Target, a Sel1 repeat family protein from Pseudomonas (possibly a single domain of it): MKFRTNSSSVTPSGSPAEAPKKRFSLRVAIWLLDNPRLGTNPSIKHVAGHLLKQPARQGVVLAQSRLGQLMCRDCGSKRDQRIGQALLRNAARAGDESAQQELNKIED

Starting binder, a nanobody (VHH), numbered sequentially along its chain: QVQLVETGGGLVQPGGSLRLSCTASGFTFSNYLMTWYRQAPGKQRELVAVIDHDGSDTNYTDSVRGRFTISRDNTKNMVYLQMNSLKPEDTAVYYCNVLLGDSWGQGTQVTVSS

The site comprised target residues F24, S25, R27, V28, W31, L32, I44, V47, H50 and L51 in helices, and N35, R37 and L38 in loops. All structures and binding outcomes described here were computational predictions, and none came from an assay. Each mutant was built on and compared with the best design so far, termed the template.

V50N altered a binder CDR2 valine that lay against target V28 and W31. Binding was expected to decrease sharply relative to the template. No reliable pose emerged, probably because a polar amide suited this hydrophobic patch poorly.

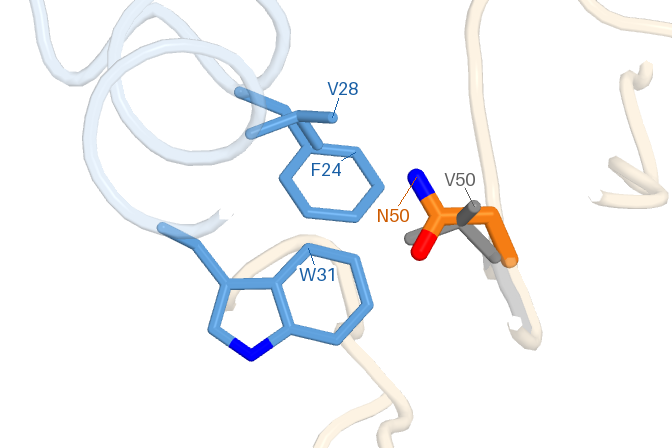
V50N overlaid on the template's pose near target F24, V28 and W31, with the old side chain gray, the new one orange and target residues blue. Each close-up shows one of several predicted models, with close polar atoms joined by dashes; a bond that most other predictions lack is treated as absent in the text.

L100E replaced a CDR3 leucine that touched target V47, H50 and L51. Predicted affinity improved, and the mutant became the template. E100 packed only against L51, so the contacts did not explain the gain, although a partly exposed position might accommodate a charge well.

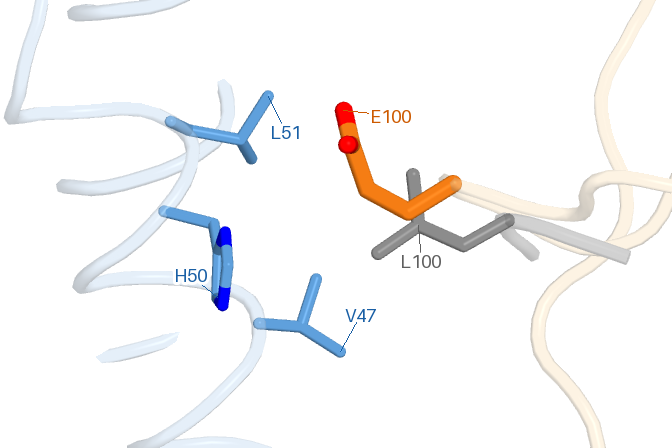
L100E with target V47, H50 and L51.

N59K changed a CDR2 asparagine resting on target F24. With it, the binder was expected to bind less tightly. K59 reached both F24 and W31, but the salt bridge from binder D54 to target R37 disappeared, which may have outweighed the added packing.

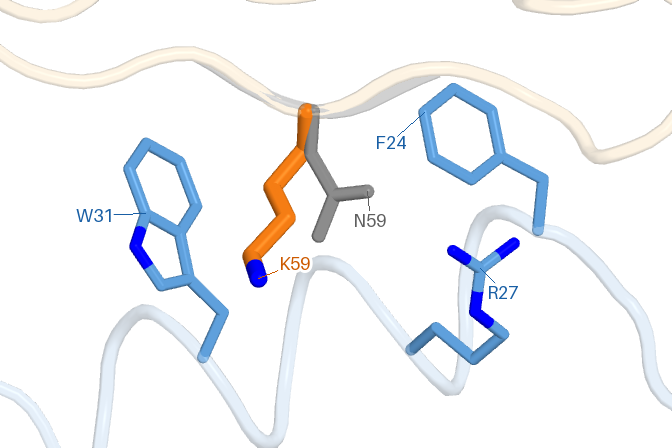
N59K with target F24, R27 and W31.

L33F/V50F/L99F replaced binder residues that contacted target L32 and I44 (L33, in CDR1), V28 and W31 (V50), and V47 (L99, in CDR3). Predicted binding was far down. The complex could not be modelled with confidence. Three added rings may have crowded the interface, but their effects were not separable.

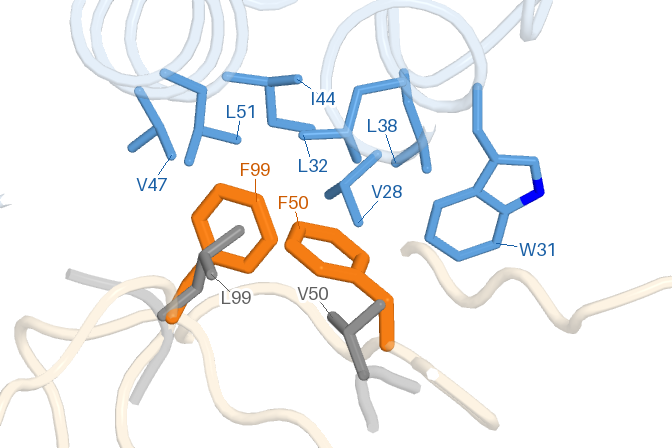
V50F and L99F with target V28, W31, L32, V47 and L51.

T58V/N59G/L99F altered binder T58, which grazed target W31, along with N59 on F24 and L99 on V47. Binding was expected to fall far below that of the template. No dependable pose was found. Lost packing and added flexibility at 59, or extra bulk at 99, could have been responsible.

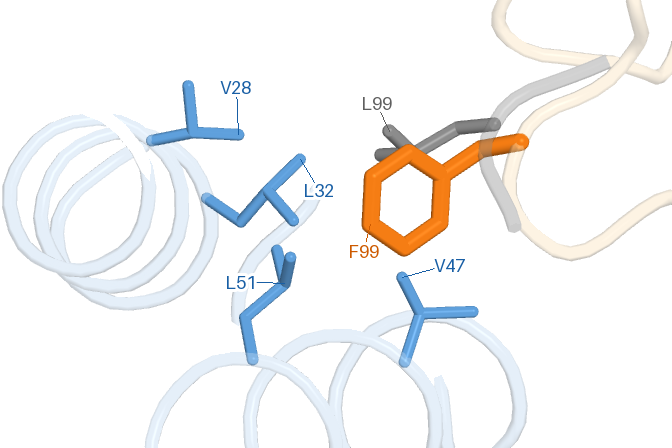
L99F overlaid on the template's pose near target V28, L32, V47 and L51.

V50T/D54K changed the binder valine on target V28 and W31 and the aspartate paired with target R37. Predicted affinity declined steeply, and the binding mode was unresolved. A hydroxyl in the hydrophobic patch and a positive charge near R37 were both plausible liabilities.

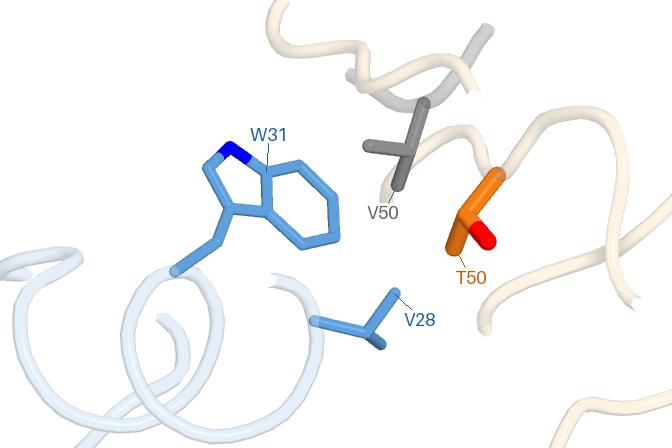
V50T with target V28 and W31.

T58S/L99W replaced the binder threonine at the fringe of target W31 and the leucine on V47. The mutant was expected to bind much less tightly and had no credible pose. The large indole seemed the likelier cause, though it was not tested alone.

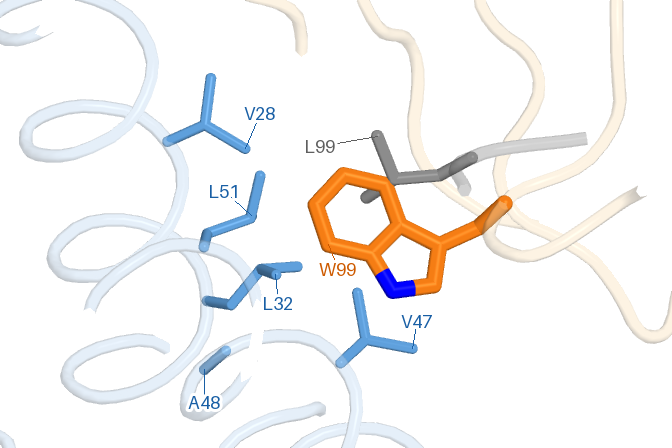
L99W overlaid on the template's pose near target V28, L32, V47 and L51.

V50M returned to the binder's contact with target V28 and W31. Predicted binding was sharply down, with no trustworthy placement of the nanobody. Since methionine is also nonpolar, the result suggested that valine's compact shape mattered as well as its hydrophobicity.

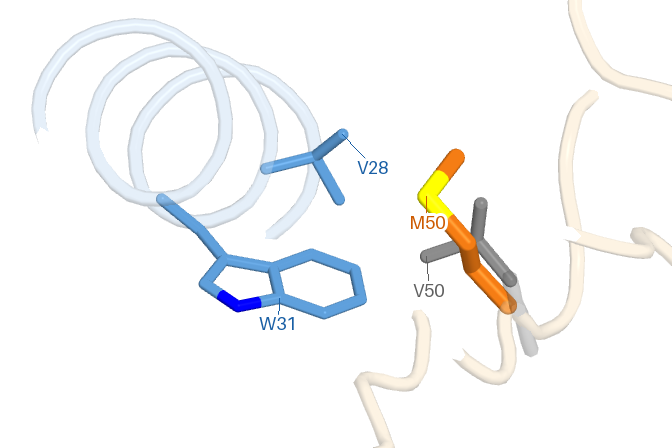
V50M with target V28 and W31.

V50L/I51F changed the same valine and its neighbor I51, which only brushed target W31. A large decrease in binding was expected, and the pose was uncertain. Even leucine may have been too long at 50, or phenylalanine may have disturbed the base of CDR2.

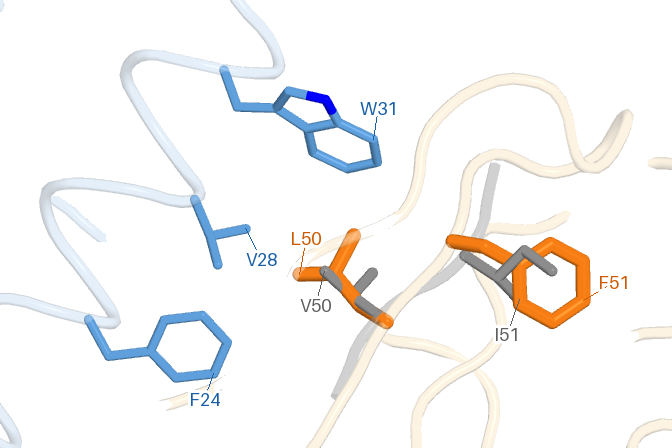
V50L/I51F overlaid on the template's pose near target F24, V28 and W31.

D54H/T58S/N59K replaced three CDR2 residues: the salt-bridge partner of target R37, the marginal contact with W31, and the residue on F24. Predicted affinity improved, making this the new template. H54 and S58 made no persistent target contact, while K59 packed against F24 and W31. Binder L33 gained a contact with W31, and binder S56 lost its hydrogen bond to R37. Closer packing around W31 may have helped, but N59K alone had been unfavorable, so the gain could be assigned only to the combination.

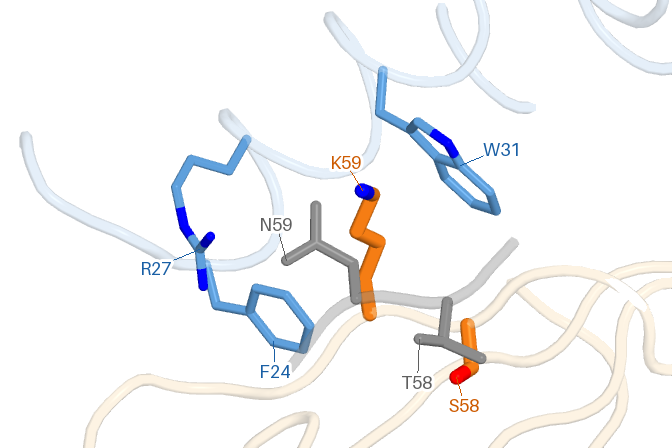
T58S and N59K with target F24, R27 and W31.

L99Y altered a binder leucine that now touched target V47 and L51. The binder was expected to bind far less tightly, and no convincing complex was obtained. A bulky, rigid ring probably fitted poorly against these aliphatic residues, consistent with the earlier mutants carrying F or W here.

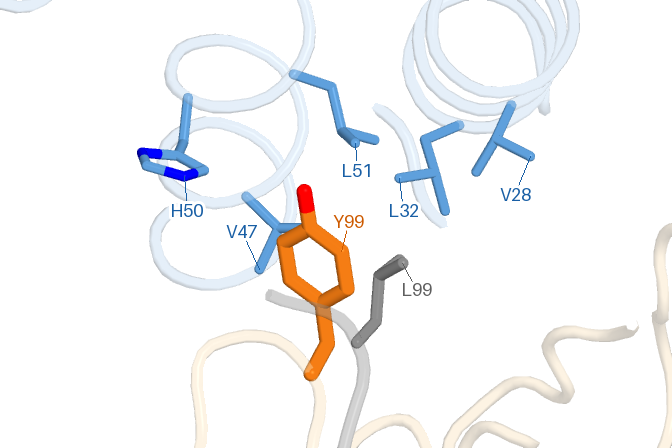
L99Y with target V28, L32, V47, H50 and L51.

L99T/E100Q changed two CDR3 residues that both lay against target V47 and L51. Predicted binding was far down, without a reliable pose. The loss could have reflected reduced hydrophobic surface at 99, removal of the charge at 100, or both.

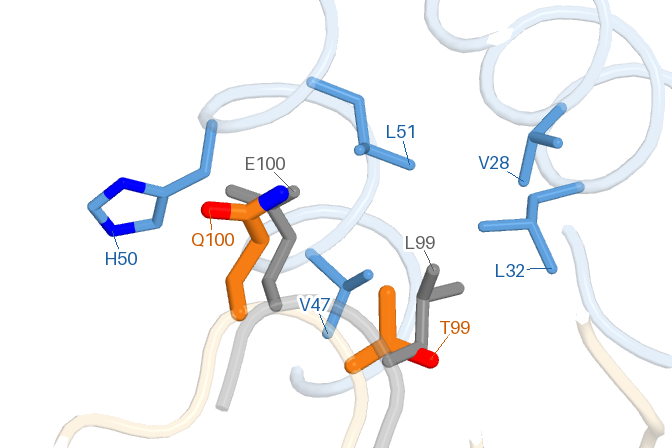
L99T/E100Q with target V28, L32, V47, H50 and L51.

D57E/E100D lengthened a CDR2 acid that packed against and hydrogen-bonded to target W31, and shortened the CDR3 acid on V47 and L51. Binding was expected to increase, and both replacements entered the template. E57 still packed on W31 but now hydrogen-bonded to N35 and formed a salt bridge with R37. D100 touched V47 and H50 and hydrogen-bonded to the latter. The new lengths apparently placed each carboxylate near a polar partner, though neither contribution was isolated.

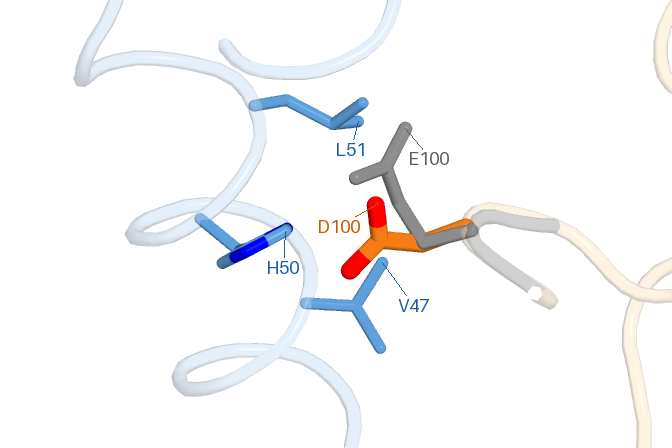
E100D with target V47, H50 and L51, the earlier binder overlaid on the new pose.

V50R replaced the binder valine, which still rested on target V28 and W31. Predicted affinity declined steeply, and no pose was well supported. A long, charged side chain was presumably hard to bury in so confined a nonpolar space.

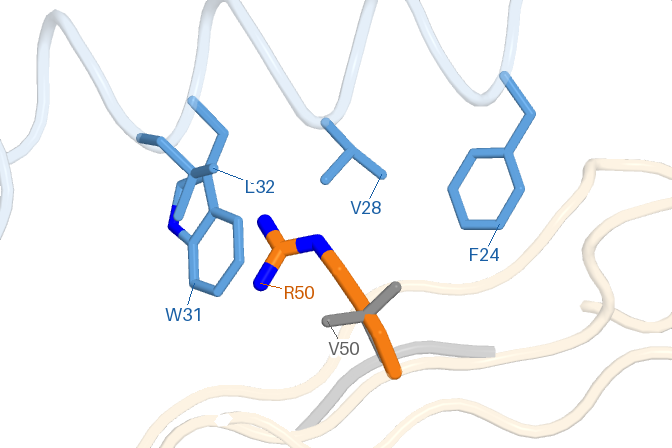
V50R overlaid on the template's pose near target F24, V28, W31 and L32.

L33P/K59N/D100I changed binder L33 on target W31, K59 on F24 and W31, and D100, which touched V47 and hydrogen-bonded to H50. The mutant was expected to bind much less tightly and could not be placed with confidence. Proline may have distorted CDR1, asparagine offered less reach toward W31, and isoleucine lacked a side-chain partner for the H50 hydrogen bond.

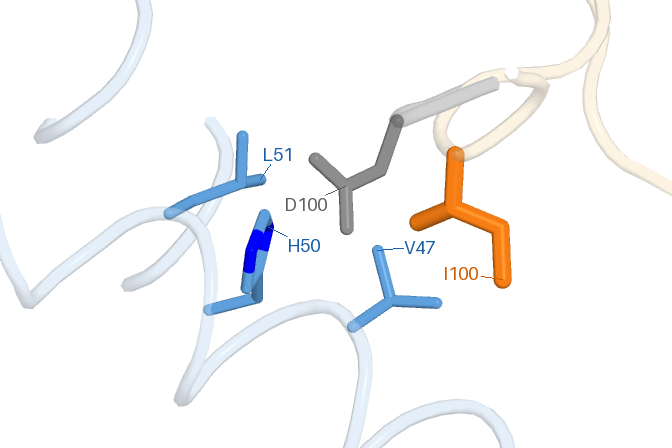
D100I overlaid on the template's pose near target V47, H50 and L51.

E57M/L99V/D102V replaced binder E57, which engaged target W31, N35 and R37; L99, now on V28 and V47; and D102, which had no stable target contact. Predicted binding was sharply down. In a shifted pose, M57 packed against W31, N35, R37 and L38, V99 touched V47 and L51, and V102 stayed clear of the target. Binder L33 moved from W31 to L32, D100 left V47, and D52 lost its salt bridge to R37. Nonpolar packing probably failed to compensate for the loss of both salt bridges to R37, although the replacements were not separated.

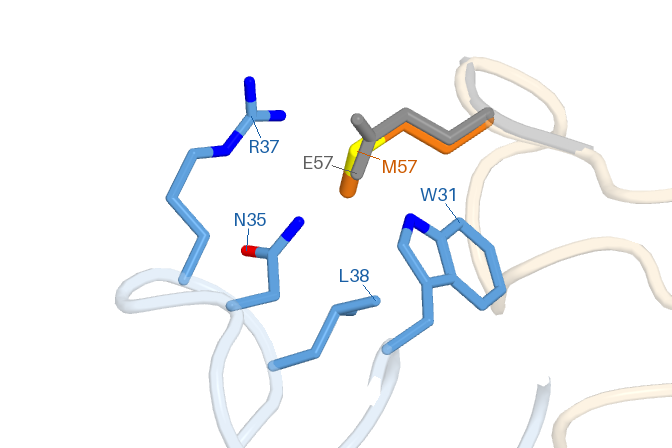
E57M with target W31, N35, R37 and L38, the earlier binder overlaid on the new pose.

The best design overall carried D54H/D57E/T58S/N59K/L100D relative to the start. It was predicted to bind far better than the starting nanobody, with moderate confidence in the modelled interface.

Final sequence: QVQLVETGGGLVQPGGSLRLSCTASGFTFSNYLMTWYRQAPGKQRELVAVIDHHGSESKYTDSVRGRFTISRDNTKNMVYLQMNSLKPEDTAVYYCNVLDGDSWGQGTQVTVSS

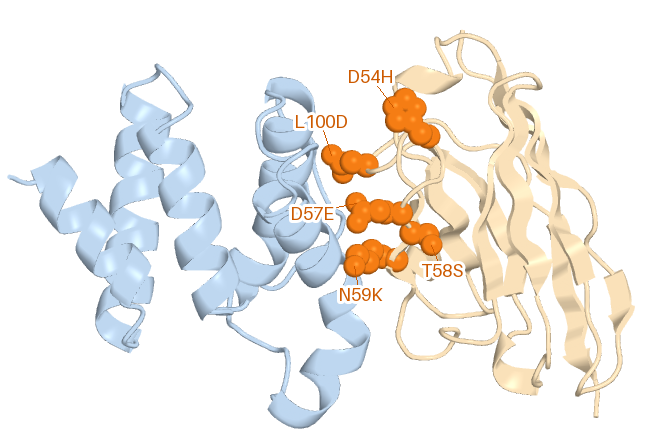
The final complex, with the target pale blue, the binder pale orange and side chains that differ from the start shown as orange spheres.

The predictions favored a closely fitted hydrophobic center, with binder V50 on target V28 and W31, L99 on V28 and V47, and L33 on W31. Every mutant altered at 50 or 99 fared far worse in the models, although only N, M and R at 50 and Y at 99 were tested alone. Target F24 was covered by binder framework residues L47 and T61 and by K59, whose long side chain also reached W31 but was favored only alongside D54H/T58S.

Around this center, the predictions favored acids of suitable length. Target R37 paired with binder D52 and E57 and hydrogen-bonded to S56, while E57 also reached N35, and the acid at 54 proved dispensable in combination. Position 100 did best with an acid, in the end an aspartate bonded to target H50. Target R27 was held by binder D62 and the Y60 backbone, despite the like charge of binder R65 nearby, though these positions were never varied. The models argued for avoiding larger or polar residues at 50, aromatic or smaller residues at 99, and combinations that removed the acid at 57 or 100.